The target was a lysozyme from Rhodobacterales, possibly a single domain of it: MHMTDRGLLALVRHEGLVPGPYLDVKNIWTFGIGHTAAAGPPDPARLPRGMPADLDAGIREAFRVFRTDLAAYEAEVLRAVKVPLEPHEFDALVSFHYNTGGIAKASLTRHLNAGNRAAAAPCLSAGEYRGR

The starting design was a 68-residue minibinder: DILERKKEKAEKLIKAIQKSAETVRESLEESGIKLSGEITEKEQDVEAGIVLFNIGDDELEIRFDPNQ

The two are predicted to dock like this:
């Protein structure tokens, strides 16, 4: 199962695109579309500082890393959530996991797996993670 | 003198951004995002290194200068 086109675009819009390394508001080295070393390589702290000389190559690299990160987060959501998901629910859960890394330990995951969608509902609205 | 260097840098950045819209479109499509319209520049803040692109009726913020 993969995110819908609408869910993917919403995630990219929420994260924005920076084709060079930067420190986010929490002072975490970040690159591309919200990528940090917690998601895997590359480590943004080890990238050359400033904008890449070839912006097109930087943009392509940002999206290459995004696709790798996204595939991993989708797989982790599918492993953690044991109940059938509607497309908009999957979009919301992947977006949550992309932003927090917390799908395996989140209370919303436990509620869903126990069949209590009402307790998980605030996070699943509109197929988007609504925190920030 | 310093002002002239800032203008030259800004003009290079603007040209690079204009060329990059197609790369952004191609990359979004390669990521599975089906676009209904062109990606066009909406507005820019060259000193902050921020460009807003239109994607159909929506907006995408792209930052091109992480070291403001």
């Amino acid at each position: 199962m993969h995110m819908t086109d609408r869910g993917l675009l919403a995630l990219v819009r929420h994260e924005g695109l920076v084709p060079g390394p930067y420190l986010d508001v929490k002072n975490i080295w970040t690159f591309g579309i919200g990528h940090t070393a917690a998601a895997g390589p590359p480590d943004p702290a080890r990238l050359p500082r400033g904008m890449p000389a070839d912006l097109d190559a930087g943009i392509r690299e940002a999206f290459r890393v995004f696709r790798t990160d996204l595939a991993a987060y989708e797989a982790e959501v599918l492993r953690a959530v044991k109940v059938p998901l509607e497309p908009h629910e999957f979009d919301a859960l992947v977006s949550f996991h992309y932003n927090t890394g917390g799908i395996a330990k989140a209370s919303l995951t436990r509620h869903l797996n126990a069949g209590n969608r009402a307790a998980a509902a605030p996070c699943l609205s509109a197929g988007e993670y609504r925190g920030r | 003198d310093i002002l002239e260097r800032k203008k030259e840098k800004a003009e290079k950045l603007i040209k690079a951004i204009q060329k990059s819209a197609e790369t952004v479109r191609e990359s979004l499509e390669e990521s599975g995002i089906k676009l209904s319209g062109e990606i066009t520049e909406k507005e820019q803040d060259v000193e902050a290194g921020i460009v807003l692109f239109n994607i159909g009726d929506d907006e995408l913020e792209i930052r091109f200068d992480p070291n403001q």

The target site combined helical residues, including hydrophobic Leu9, Val12, Ile59 and Phe63 and charged Arg13, Asp56, Arg60 and Arg67, with loop residues such as Leu17, Val18 and Met51. The binder met it mainly with helix 1, the following loop and strand 3. Every structure and binding outcome here was computed rather than measured. Each design was made from the baseline, the best sequence so far.

## Design 1

Glu26Tyr and Leu28Lys, placed in the starting baseline, shifted predicted binding very unfavorably. No reliable pose emerged. In helix 1, Glu26 had formed a salt bridge with target Arg60, and Leu28 had rested against target Phe63. Losing the bridge or putting charge against the ring could have been responsible.

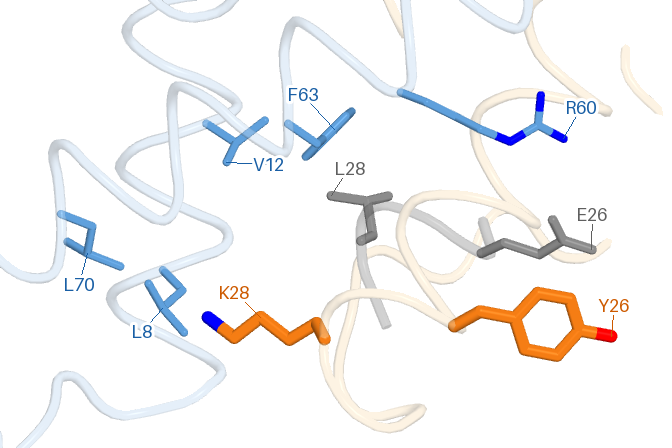
Leu28Lys and Glu26Tyr, overlaid on the earlier pose near target Val12, Arg60 and Phe63, with old side chains gray, new ones orange and target residues blue. Here and below, any dashes link polar atoms that lie close in one sampled model; the discussion ignores those that don't recur across predictions.

## Design 2

Leu60Gln lowered predicted binding relative to the baseline and left the pose uncertain. The strand 3 leucine had contacted target Val12, and a polar amide probably suited that hydrophobic surface poorly.

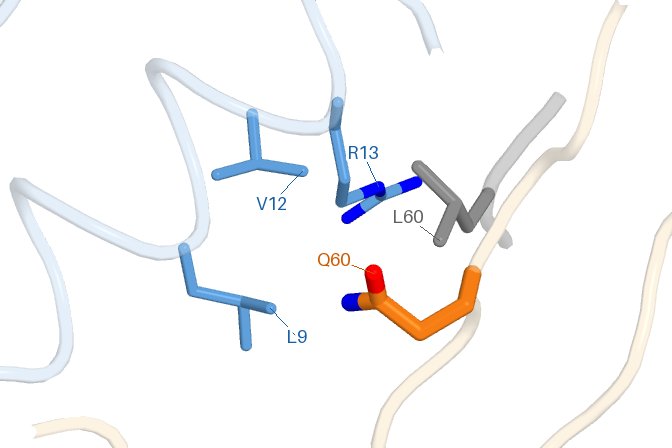
Leu60Gln near target Leu9, Val12 and Arg13.

## Design 3

For the Glu59Phe and Pro66Ser variant, predicted affinity held steady. Binder Phe59 lay against target Arg13, replacing a backbone hydrogen bond, while loop residue 66 lost target Val18 and Met51. New contacts may have compensated: binder Leu13 reached target Met51, and binder Arg63 hydrogen-bonded to target Glu15 and Tyr22.

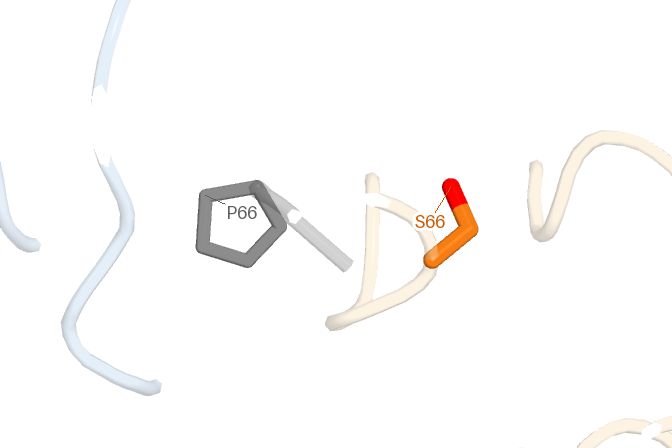
Pro66Ser, with the old binder overlaid on the new pose and no target residue close enough to draw.

## Design 4

With Thr23Ser and Leu60Arg, the binder was expected to grip far more loosely than the baseline. It could not be placed reliably. Thr23 had hydrogen-bonded to target Asp56 and touched Ile59 and Arg60. Serine kept the hydroxyl, so the likelier problem was arginine bringing positive charge near target Val12 and Arg13.

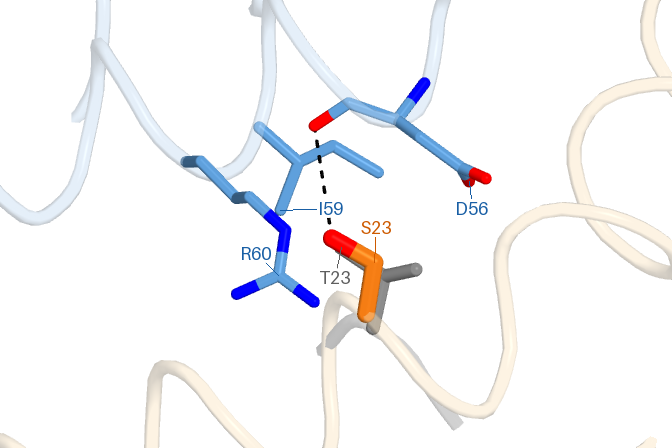
Thr23Ser near target Asp56, Ile59 and Arg60.

## Design 5

Ser27Met and Glu30Arg left predicted binding about where it was. Met27 kept target Phe63 and added Arg60, whereas binder Arg30 gave up a salt bridge to target Arg67 and sat near the like-charged Arg60. Extra packing may have offset the poorer electrostatics.

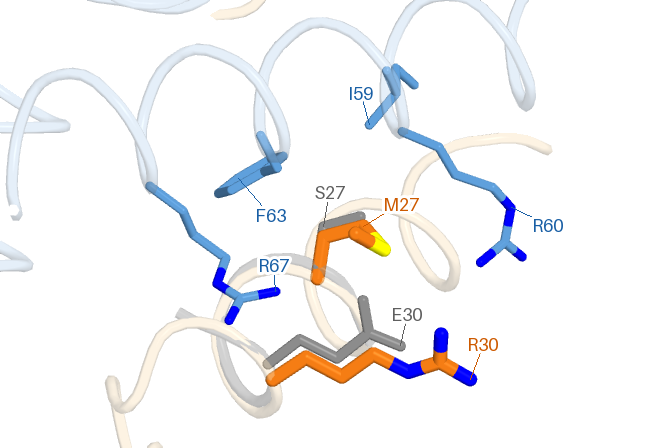
Ser27Met and Glu30Arg near target Arg60, Phe63 and Arg67.

## Design 6

Ser31Trp and Arg63Tyr kept predicted binding flat against the baseline. Trp31 added target Phe63 to serine's contact with Arg67. Binder Tyr63 retained the Val18 contact and the backbone hydrogen bond to target Leu17, which needs no particular side chain. Elsewhere, hydrophobic contacts were exchanged and binder Asp58 lost its salt bridge to target Arg13.

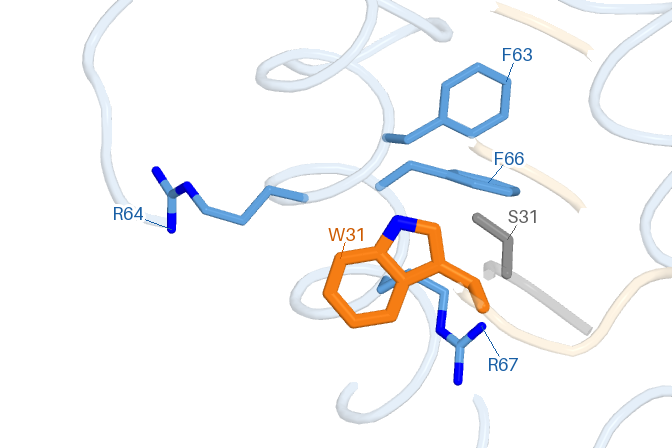
Ser31Trp near target Phe63, Phe66 and Arg67.

## Design 7

For the Glu59His and Asp65Asn variant, modelled affinity was essentially unchanged. His59 only grazed target Arg13, losing the backbone hydrogen bond, and Asn65 lost a marginal contact with target Met51. Neither interaction seemed essential.

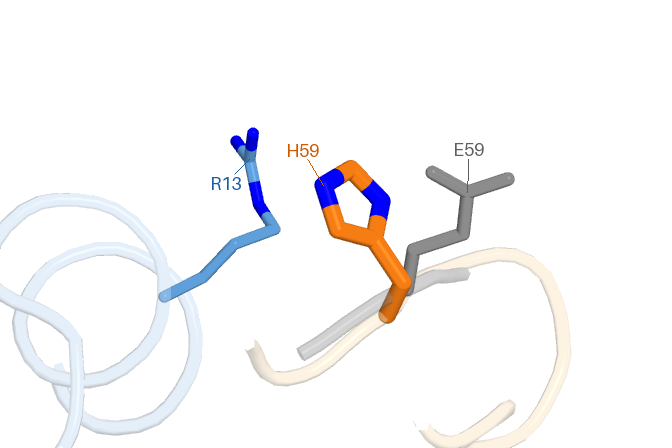
Glu59His near target Arg13.

## Design 8

Once Ile62Gln and Arg63Gln were made, the predicted grip was much looser than the baseline's. No dependable pose was found. These strand 3 residues had held target Leu17 and Val18. Since position 63 had accepted tyrosine, losing the hydrophobic Ile62 was a plausible, though untested, cause.

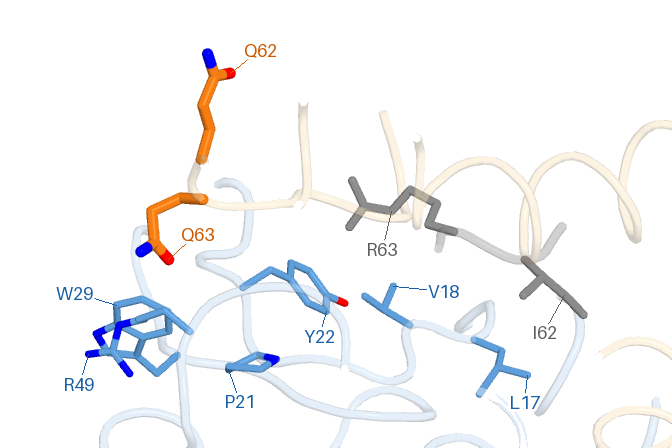
Arg63Gln and Ile62Gln, overlaid on the earlier pose near target Leu17, Val18 and Tyr22.

## Design 9

Ser20Asp and Leu60Ile shifted predicted binding unfavorably, and the pose became uncertain. Ser20 had hydrogen-bonded to target Asp56, which another aspartate would tend to repel. Isoleucine, branched nearer the backbone, might also have fitted target Val12 less well than leucine.

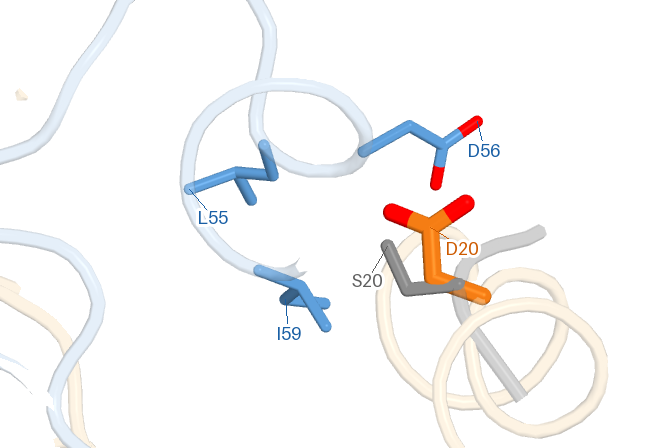
Ser20Asp near target Leu55, Asp56 and Ile59.

## Design 10

Phe64Met and Pro66Leu left computed binding level with the baseline. Residue 64, in strand 3, exchanged target Met51 for Pro19, and Leu66 made no lasting contact. This edge of the interface appeared tolerant.

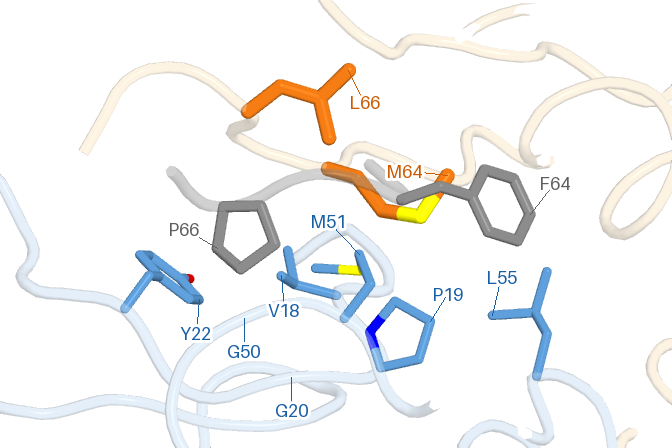
Phe64Met and Pro66Leu near target Val18, Pro19 and Met51.

## Design 11

For the Thr23Ile and Ser27Glu variant, predicted affinity stayed about the same. Glu27 kept target Phe63 and formed salt bridges with Arg60 and Arg67. Ile23 preserved threonine's packing but could not hydrogen-bond to target Asp56, so gain and loss may have cancelled.

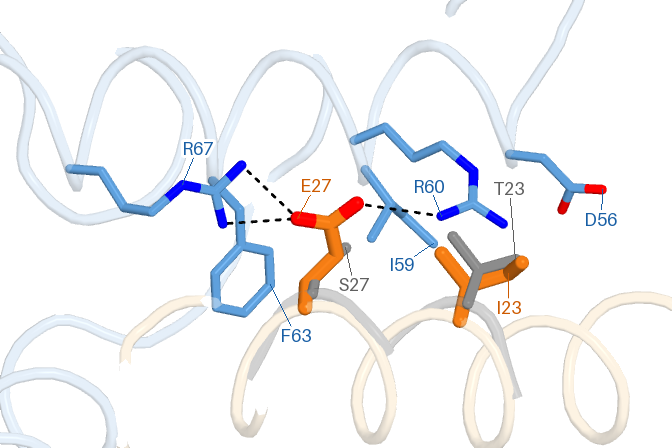
Thr23Ile and Ser27Glu near target Asp56, Arg60, Phe63 and Arg67.

## Design 12

With Glu26Asp and Pro66Ala, the binder was expected to hold about as tightly as the baseline. The shorter Asp26 no longer reached target Arg60, and Ala66 lost target Val18 and Met51. That salt bridge looked dispensable, pointing toward Leu28Lys in design 1, although tyrosine's bulk could also have mattered.

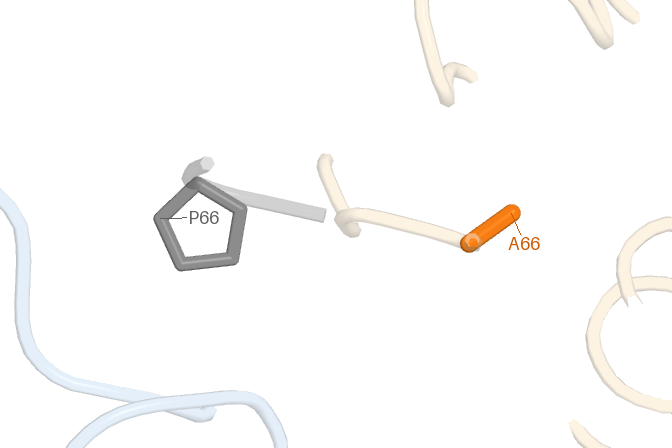
Pro66Ala, with the old binder overlaid on the new pose and no target residue within drawing range.

## Design 13

Glu30Phe and Pro66Ala did not appreciably shift predicted binding. Phe30 lay against target Arg67 in place of the salt bridge, a reasonable substitute because aromatic rings pair well with arginine. Ala66 again made no stable contact.

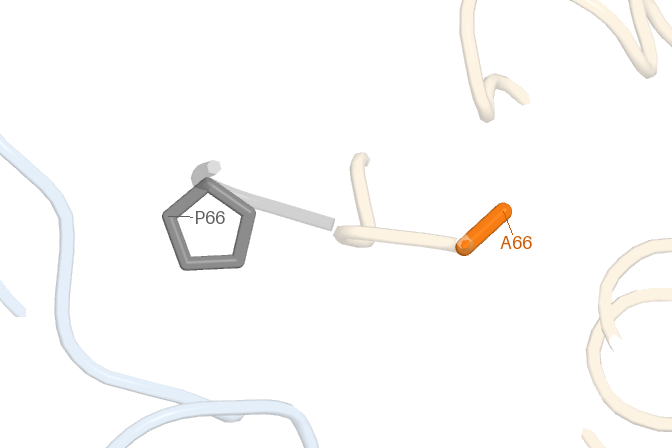
Pro66Ala, with the old binder superposed on the new pose and no target residue near enough to show.

## Design 14

Gly32Leu and Glu61Ser sent predicted binding far below the baseline. The pose was unresolved. Gly32 had only brushed target Asp5 and Leu8, and Glu61 had bonded to target Leu17 through its backbone, so contacts explained little. The loop after helix 1 may have needed glycine's flexibility.

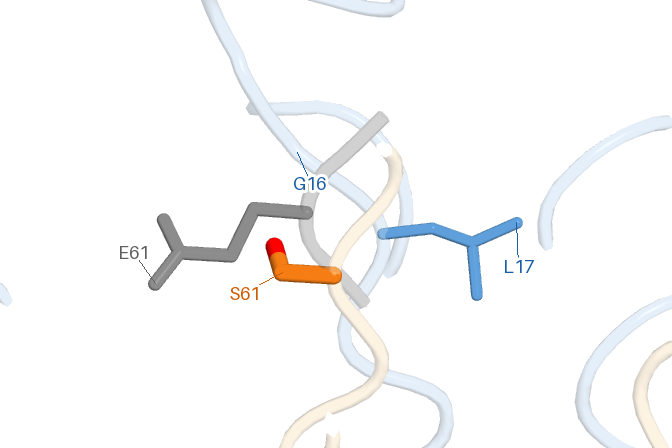
Glu61Ser near target Gly16 and Leu17.

## Design 15

For the Lys9Arg and Ser27Glu variant, predicted affinity improved. Glu27 kept target Phe63, bridged Arg60 and Arg67, and added a backbone hydrogen bond with Arg67. Binder position 9 made no steady contact before or after. Glu27 was thus the likelier contributor, here with Thr23 intact, but it was never tested alone. Both mutations entered the baseline.

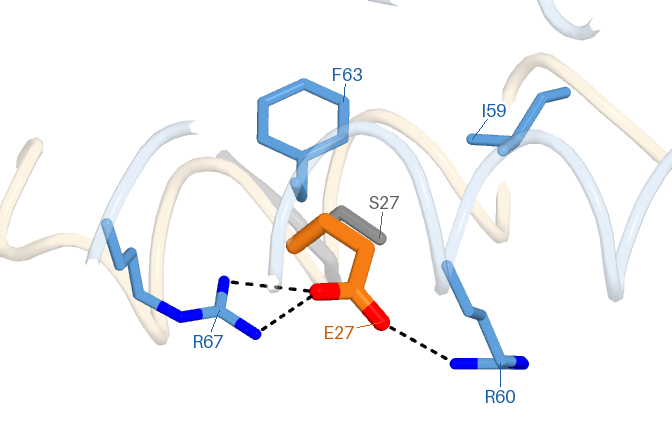
Ser27Glu near target Arg60, Phe63 and Arg67.

## Design 16

Once Glu27Tyr and Glu30Arg were made, the modelled grip was far looser than the new baseline's. No trustworthy pose remained. Both glutamates had met target Arg67, and Glu27 had also bridged Arg60. Arg30 had been tolerated beside Met27, so tyrosine's bulk may have compounded the unfavorable charge.

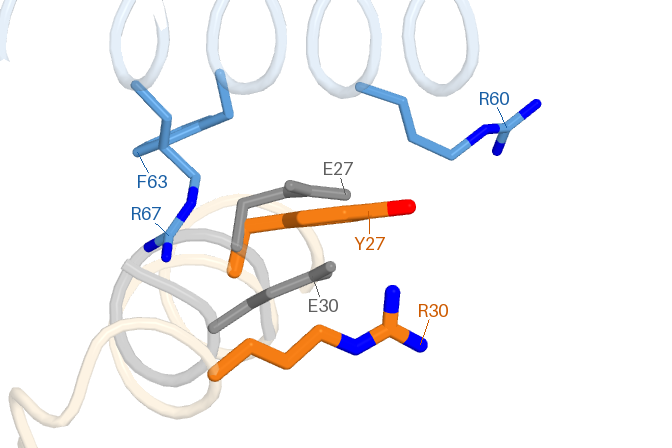
Glu27Tyr and Glu30Arg near target Arg60, Phe63 and Arg67.

## Design 17

Leu60Met shifted predicted binding very favorably. Where leucine had touched target Val12, methionine lay against Leu9 and Arg13. Binder Leu13 and Leu35 gained target Leu55 and Leu9 respectively, while some contacts were lost, including binder Glu61's backbone bond to target Leu17. A flexible, unbranched, nonpolar side chain probably seated better than the others tried here. Met60 was carried forward.

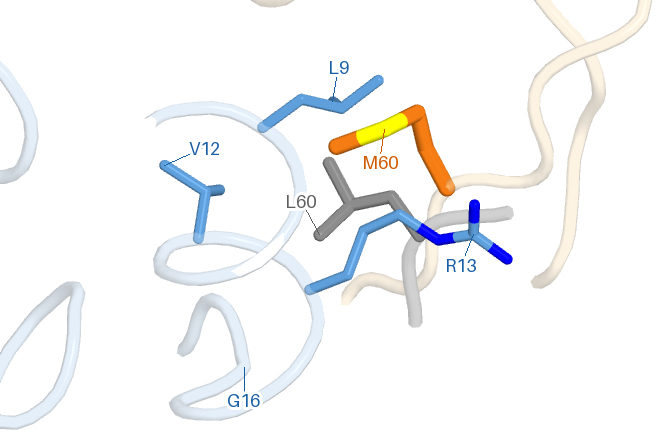
Leu60Met near target Leu9, Val12 and Arg13.

## Design 18

Thr23Glu and Arg63Met brought predicted binding sharply down from the baseline, with no credible pose. Glutamate replaced a hydrogen-bond partner of target Asp56 with a like charge, a plausible cause. Methionine could in principle have kept the backbone bond to target Leu17, but its effect was not isolated.

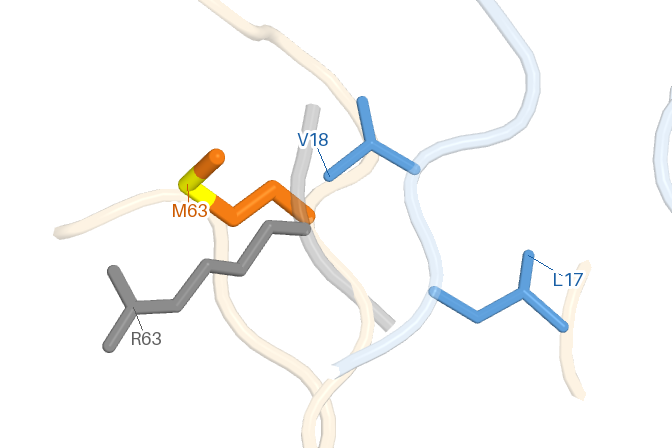
Arg63Met near target Leu17 and Val18.

## Design 19

For the Ser20Lys and Ile33Val variant, predicted affinity rose. Lys20 replaced serine's hydrogen bond to target Asp56 with a salt bridge, and its long chain contacted Leu55 and Ile59. In the loop, Val33 kept target Leu8 and traded Leu9 for Asp5, while binder Leu28 picked up Leu9. Either mutation could have helped, and both were kept.

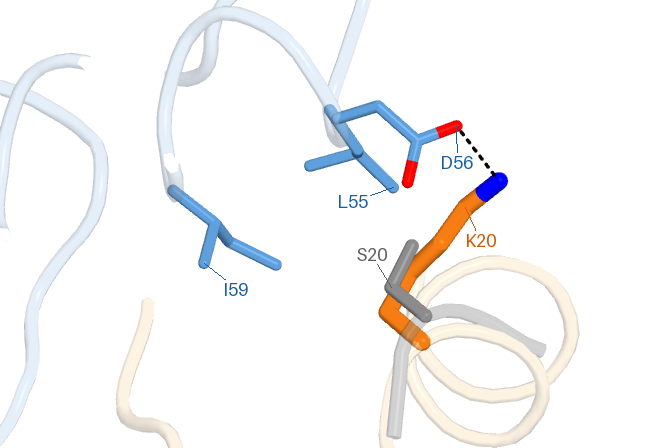
Ser20Lys near target Leu55, Asp56 and Ile59.

## Final design

Design 19 was the best overall, carrying Lys9Arg, Ser20Lys, Ser27Glu, Ile33Val and Leu60Met. It had a confidently modelled interface and was predicted to bind far better than the start.

Its sequence was: DILERKKERAEKLIKAIQKKAETVREELEESGVKLSGEITEKEQDVEAGIVLFNIGDDEMEIRFDPNQ

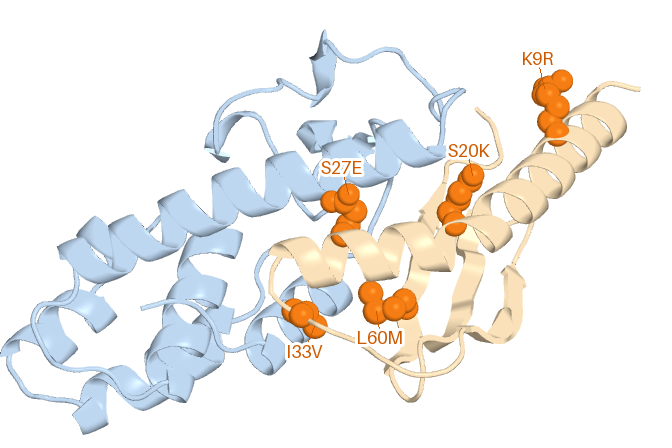
The final complex, with the target pale blue, the binder pale orange and side chains that differ from the start as orange spheres.

## What the target wanted

The predictions favored complementary charge along binder helix 1: Lys20 and the Thr23 hydroxyl facing target Asp56, and Glu27 between target Arg60 and Arg67. They also favored nonpolar side chains at binder 28, 60 and 62, against target Phe63, Leu9 and Leu17, with backbone hydrogen bonding from binder 63 to target Leu17. Methionine at 60 was the only gain traced to one mutation. Binder positions 26, 30, 31, 59 and 64 to 66 each tolerated some change.

The predictions argued against glutamine at binder 60. Less certainly, because these mutations came in pairs, they disfavored acids at 20 or 23, charged or polar residues at 28, 60 or 62, tyrosine at 27 combined with arginine at 30, and leucine in place of Gly32.